Binder design against a Lachnospiraceae sporulation protein

A tyrosine on one strand of the target, a sporulation protein from Lachnospiraceae, meets several side chains of the starting design at once. That design is a helical minibinder of 89 residues. All structures and binding outcomes here are computed, and none has been tested experimentally.

Target sequence: MKKKRRNPGARVLEAMQIPPDLARRDCILTLCGGNEIYIENYRHILEYQEDEIRVLTKNGKVSVRGKRLAIISYTSDDMYITGQIQEIAIL

Starting binder: SKEMEKIFEEEKGKVLEFFNEMKALVREAKAAGASKEQLEALVKEIVRIDSAYLKKLRKELPSEEGQKVVNRLAQIAVKNSNELYEIAQ

This is the structural model for those sequences.
Amino acid sequence: MKKKRRNPGARVLEAMQIPPDLARRDCILTLCGGNEIYIENYRHILEYQEDEIRVLTKNGKVSVRGKRLAIISYTSDDMYITGQIQEIAIL
Amino acid sequence: SKEMEKIFEEEKGKVLEFFNEMKALVREAKAAGASKEQLEALVKEIVRIDSAYLKKLRKELPSEEGQKVVNRLAQIAVKNSNELYEIAQ
């Protein structure tokens, strides 16, 4: 059974009803040992490589550098990173 | 393995198709006069949908090789989500 296709105007109107993200909180970084970091309240992911994960936050850009970095889970606002963490920089 | 390579190629195709559709949606919303804040909110919702799918896939592929496949897919998804943010500017 074919999916019912809506006209493009209706899809755009539905998308525009998504409320803007008006609440912006400080980015929170929780480093657990040298192998785990949680990032809360990021805006979006700028870079994802095994040696660098970089995100945009309210407070500027945050760079996590290391080896074998992986984003294990993320939502639109929070993420959990594992790997060998070597440097955290506020850019 | 050949099985994991097949899974990667199939899932890569799904990720790319999803983001191609979402690029069209973001462009349409921008042309219809959505504000930058509305477009950013739209892109964040798109990222949420994709991340939920990848989380499910990670549970379905628990092996070390399967986890590497999902990590590769996530890198592709992040690259495509950056393209959405660029359109939203």

The tyrosine is target Y74, which faces the binder's second helix. The third helix lies along target residues H44 to Y48, and the first touches R11 and V12. Each variant makes one swap in the parent sequence, the best design so far, and is compared with it.

The first swap is A74→I, in the binder's third helix, where alanine rests against target Y48. All told, the variant is predicted to bind more strongly, and it becomes the parent sequence. Isoleucine reaches target I71 and Y74, probably filling hydrophobic space that a methyl group leaves open. Binder V47 also picks up target S76, while binder D50 loses its hydrogen bond to target Y74.

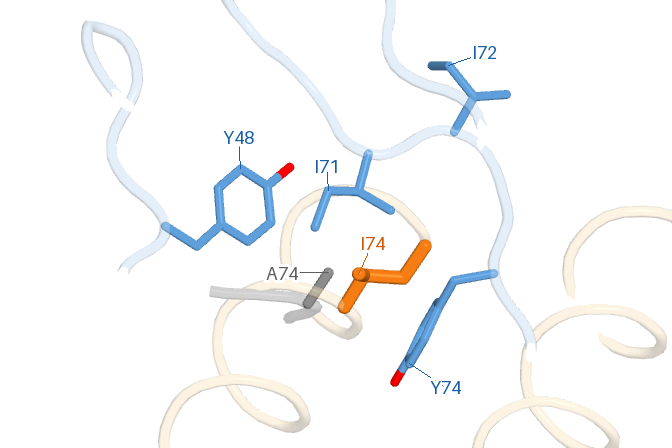
A74→I near target Y48, I71, I72 and Y74, with the old side chain in gray, the new one in orange and target residues in blue. Each close-up shows one of several predicted models, with close polar atoms joined by dashes; only those that persist from model to model count as bonds in the text.

L42→I alters a second-helix leucine that packs against target A15 and I18. The predicted effect on binding is neutral, so leucine stays. Isoleucine touches target M16 instead, apparently trading one nonpolar contact for another of similar worth.

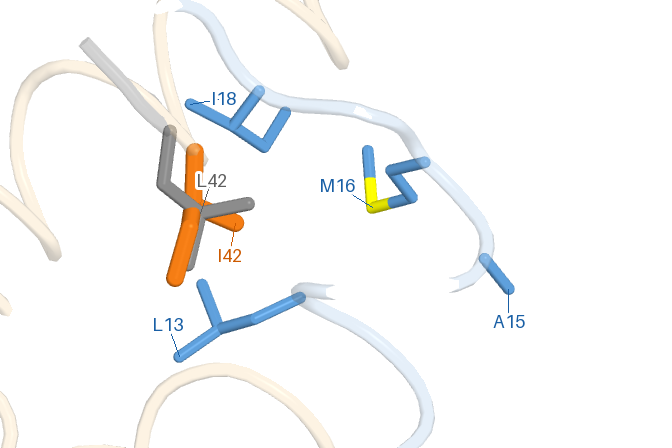
L42→I with target L13, A15, M16 and I18.

K56→E reverses a charge in the second helix, at a lysine with no persistent target contact. The variant shows essentially unchanged binding in the model and is not kept. Glutamate finds no steady partner either, which likely explains why the charge matters so little.

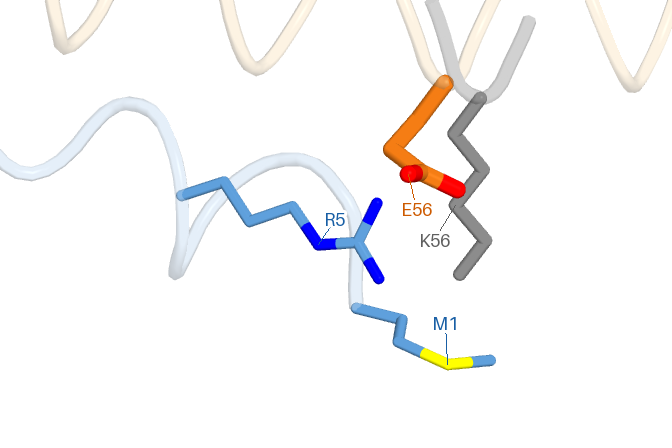
K56→E with target M1 and R5.

I74→P replaces the binder isoleucine that lies against target I71 and Y74. The change is predicted to hurt binding, and isoleucine remains. Proline touches only the tyrosine, although binder D50 and L54 both gain contacts with that ring. Proline has less reach and no backbone NH, so it probably fills the space poorly and strains the third helix.

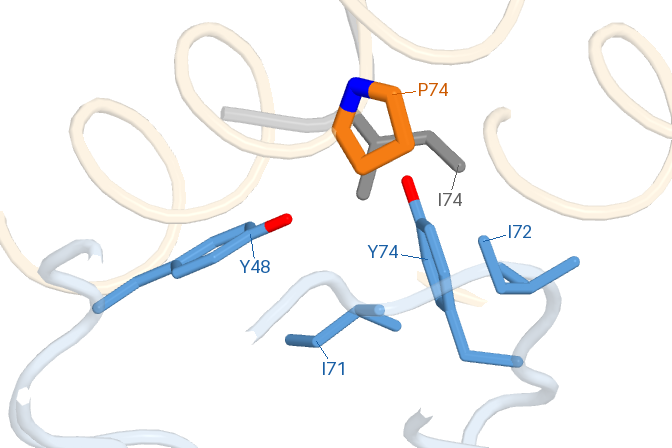
I74→P with target Y48, I71, I72 and Y74.

E17→V concerns a first-helix glutamate that makes no lasting contact with the target. Introduced into the parent sequence, it produces no net change in predicted binding and is set aside. Valine also stays clear of the target, so its hydrophobic surface seems to have nothing to work on.

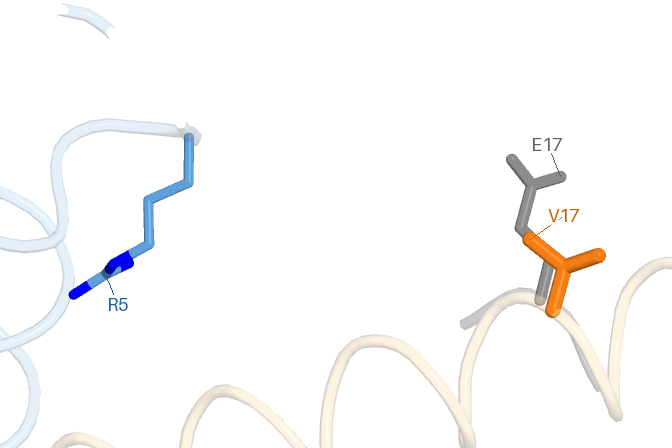
E17→V with target R5.

Further along that helix, L25→I changes a leucine that sits on target R11 and V12. All told, the variant is expected to bind no differently, and the parent sequence stands. Isoleucine only grazes target G9. Giving up the leucine's packing at no evident cost suggests that this patch contributes little.

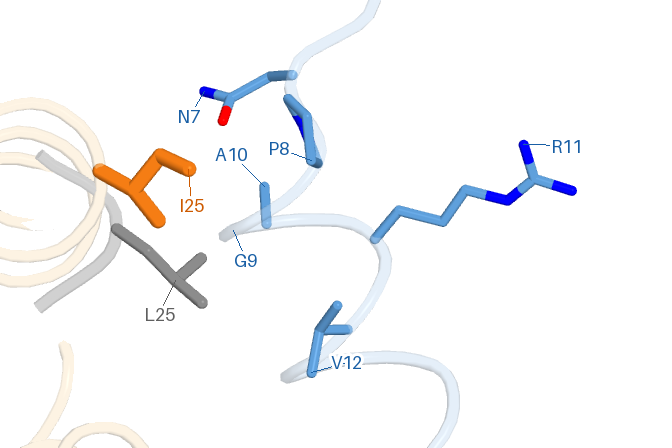
L25→I with target residues N7 through V12.

Y85→T shrinks a third-helix tyrosine that packs against target H44. The computed effect on binding is negative, so tyrosine is retained. Threonine still touches the histidine, but a small branched side chain probably cannot cover it as a flat aromatic ring does.

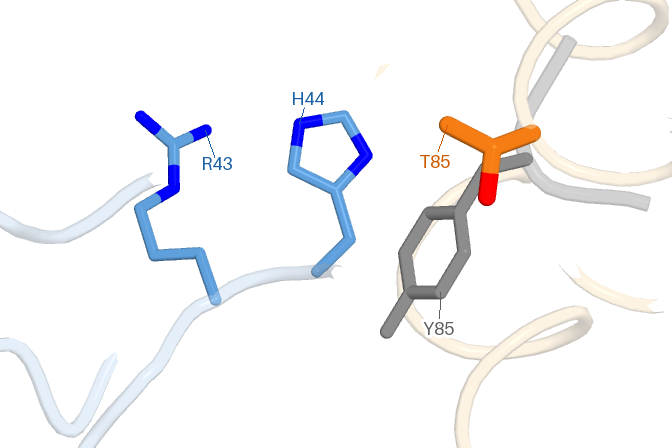
Y85→T with target R43 and H44.

E40→M removes a second-helix glutamate that forms a salt bridge with target R43. The variant shows reduced predicted binding and is dropped. Methionine merely brushes target H44, and binder K44 loses its hydrogen bond to the backbone of target Y42. A new contact between binder E45 and target I18 apparently cannot make up for the lost polar pairings.

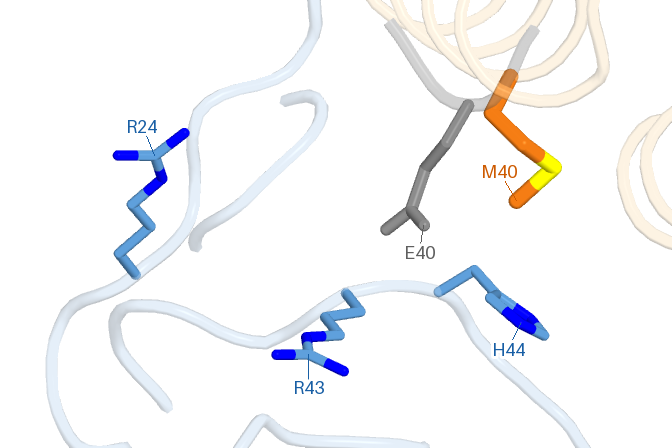
E40→M with target R24, R43 and H44.

Y85→E puts an acid in place of the binder tyrosine resting on target H44. This change hurts binding in the model, and the parent sequence keeps its tyrosine. Glutamate still packs on the histidine, and binder I74 gains target Y48. Since threonine and glutamate both preserve the contact yet fall short, the ring's broad face is probably what counts.

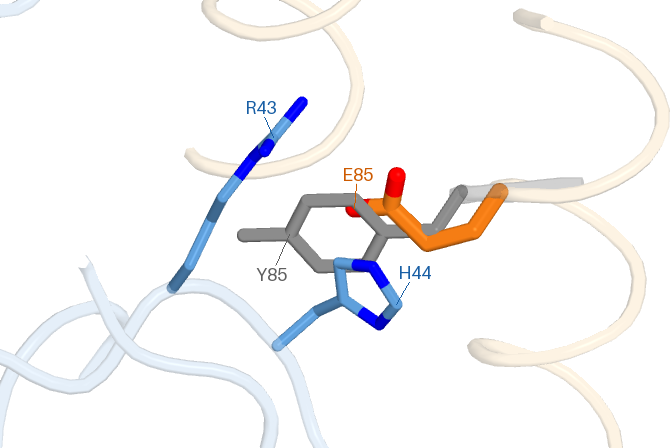
Y85→E with target R43 and H44.

L54→M changes a second-helix leucine that only just reaches target Y74. Introduced into the parent sequence, it produces a large gain in predicted binding and is carried forward. Methionine packs on the tyrosine, plausibly because its flexible, unbranched chain can settle against the ring. Binder D50 regains its hydrogen bond to that tyrosine, and binder E40 and K44 add packing on target L22 and R43, respectively. Binder V47 lets go of target S76, and binder I74 of target I71. The benefit may therefore be spread across the interface.

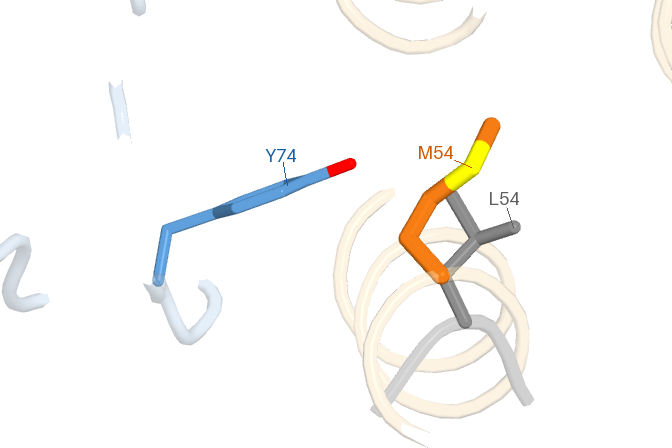
L54→M with target Y74.

I74→V trims one carbon from the binder isoleucine, which now touches target Y48 and Y74. All told, the variant is predicted to bind more weakly and is not adopted. Valine reaches both tyrosines, though probably less snugly. Elsewhere, binder E40 exchanges its packing on target L22 for a salt bridge with target R24.

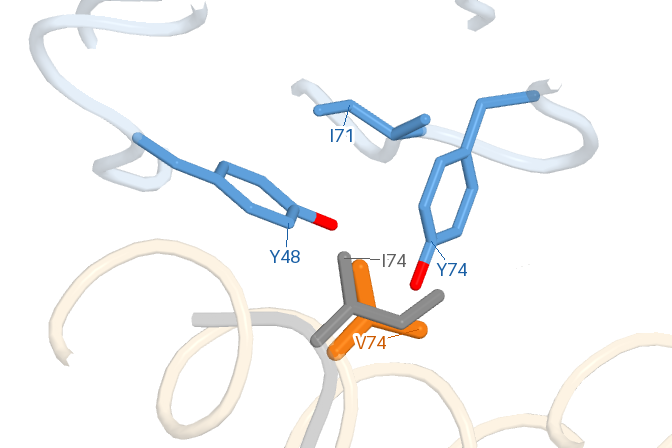
I74→V with target Y48, I71 and Y74.

I7→V shortens a first-helix residue that lies away from the target. The effect on modelled binding is neutral, and isoleucine stays. Valine makes no steady contact either. Binder E40, L42 and N82 gain contacts with target R24, I18 and H44, respectively, a reminder that added contacts need not improve a prediction.

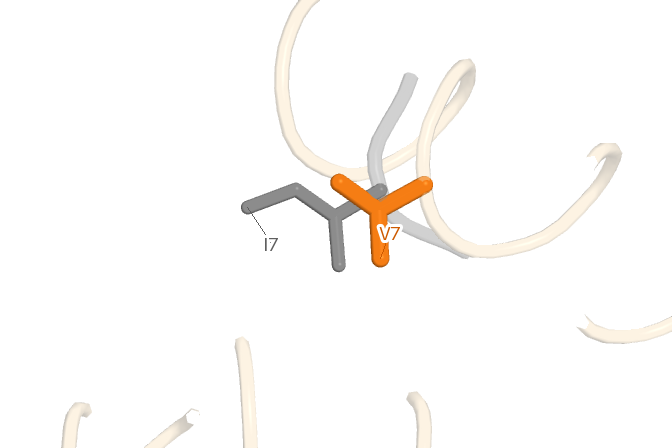
I7→V, with no target residue close enough to be drawn.

S51→G removes a second-helix side chain, where serine packs on target Y74 and hydrogen bonds to its backbone. The variant shows improved predicted binding and becomes the parent sequence. Glycine scarcely touches the tyrosine, binder M54 loses its packing there, and binder K44 no longer packs on target R43. In return, binder Q38 hydrogen bonds to the backbone of target M16, while binder L42 and R48 pack on target I18 and S76. The local contacts do not explain the gain; perhaps the extra room lets the helix seat better along its length.

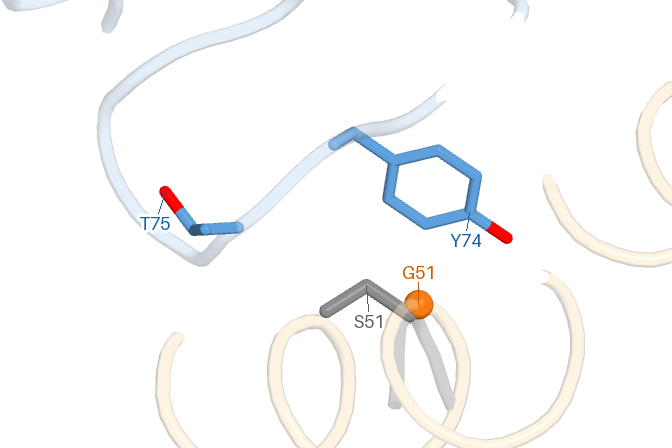
S51→G with target Y74 and T75.

K44→Y replaces a second-helix lysine that hydrogen bonds to the backbone of target Y42, R43 and S76, packs on S76 and forms a salt bridge with D77. The change is expected to hurt binding, so lysine remains. Tyrosine packs on target L22 and R43, and the binder shifts. Its M54 returns to target Y74, but its E37, Q38 and L42 lose contacts with target P20, M16 and I18. An uncharged ring presumably cannot replace an ammonium group that serves so many polar partners.

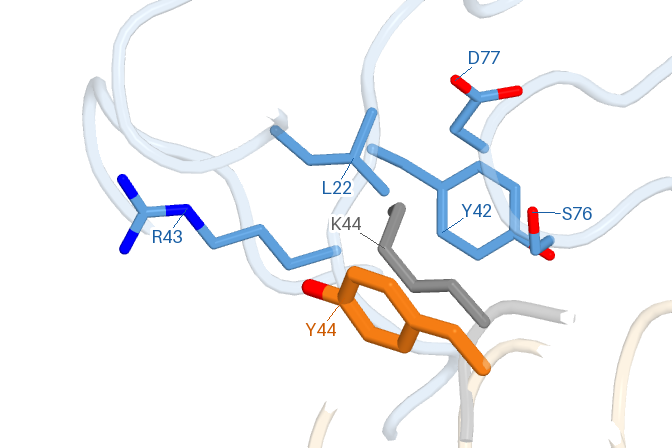
K44→Y with target L22, Y42, R43, S76 and D77.

I74→F puts an aromatic ring where binder isoleucine contacts target Y48 and Y74. Introduced into the parent sequence, it produces a large loss in predicted binding and is discarded. Phenylalanine touches both tyrosines and target I71. Binder V47 gains a backbone hydrogen bond to target Y74, while binder R48 loses target S76. The contacts alone do not account for such a drop, but the rigid ring may be too bulky for a space that alanine, proline and valine seem to underfill.

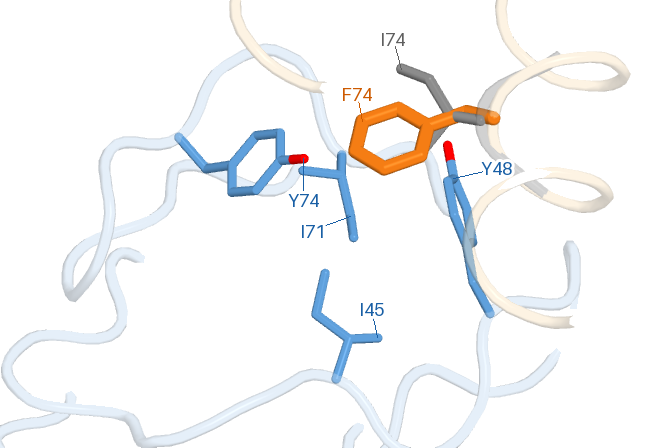
I74→F with target I45, Y48, I71 and Y74.

I49→E changes a second-helix isoleucine that leans on target R5. All told, the variant binds no differently in the model and is not kept. Glutamate forms a salt bridge with target R11 instead. Both arginines lie in loops, where an exposed ion pair may be worth no more than the packing it replaces.

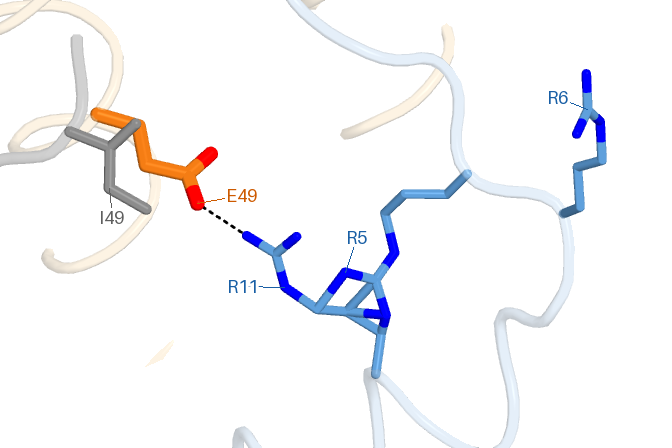
I49→E with target R5, R6 and R11.

L25→E introduces a charge at the first-helix leucine, which now packs on target R11. The predicted effect on binding is neutral, and leucine is retained. Glutamate packs on target P8 and hydrogen bonds to the backbone of G9 and V12, while the binder shifts and its Q38 loses the bond to target M16. With leucine, isoleucine and glutamate faring alike, this position appears permissive.

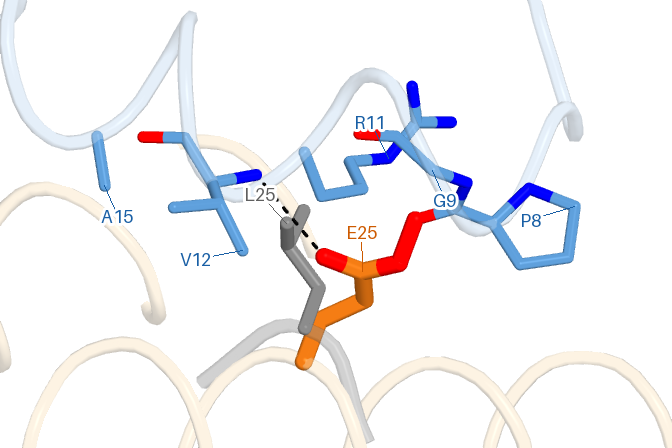
L25→E with target P8, G9, R11, V12 and A15.

N82→P replaces a third-helix asparagine that packs on target L46 and hydrogen bonds to its backbone. The variant shows greatly reduced predicted binding and is rejected. Proline keeps the packing but loses the hydrogen bond. Binder R58 also loses its bond to the backbone of target I71, and binder I74 slides from target Y48 to I71. Binder E40 and A41 gain packing on target H44 and P20, apparently to little avail. A distorted helix and the missing backbone bonds probably both contribute.

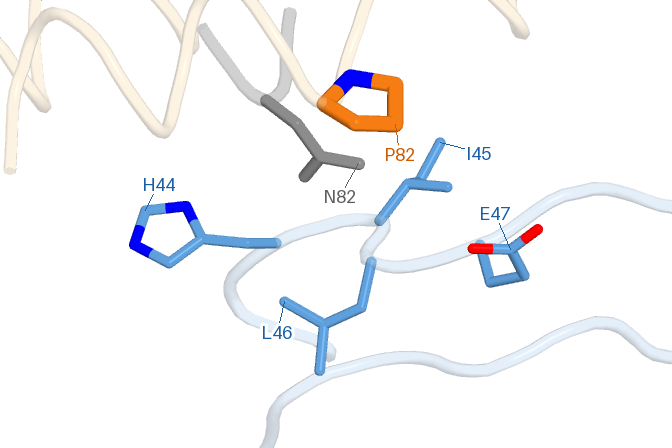
N82→P with target H44, I45, L46 and E47.

The best design overall is S51→G/L54→M/A74→I. It is predicted to bind far more strongly than the starting design, and its interface is modelled with confidence.

Final binder: SKEMEKIFEEEKGKVLEFFNEMKALVREAKAAGASKEQLEALVKEIVRIDGAYMKKLRKELPSEEGQKVVNRLIQIAVKNSNELYEIAQ

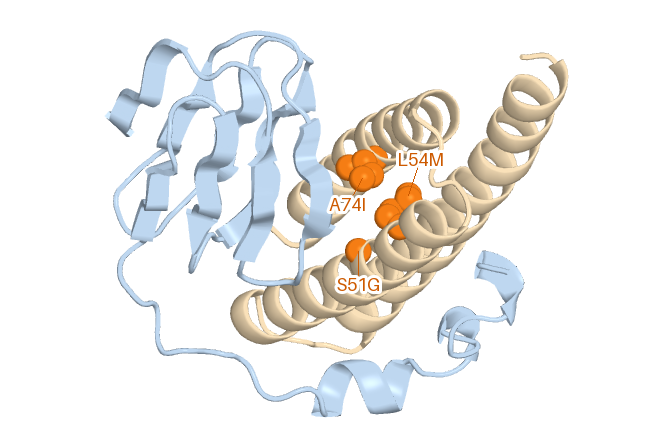
The final complex, with the target in pale blue, the binder in pale orange and the side chains that differ from the start as orange spheres.

The predictions favor a closely sized fit around target Y74 and Y48. Binder position 74 does best with isoleucine, rather than the smaller residues tried or phenylalanine. Methionine is favored at binder position 54 and glycine at 51, although glycine was tried only with methionine present, and the methionine no longer packs on the tyrosine in the final model.

Around that fit, the predictions favor keeping the binder's polar anchors: glutamate at 40 for target R43 and R24, lysine at 44 for target D77 and the nearby backbone, and asparagine at 82 for the backbone of target L46. Binder position 85 prefers tyrosine against target H44. Binder D50, R58 and V78 also contact the target's strands but were never varied. The swaps tried at binder positions 7, 17, 25, 42, 49 and 56 make little predicted difference. The modelled results argue against proline in the third helix, extra bulk at binder position 74, and trading charged anchors for uncharged packing.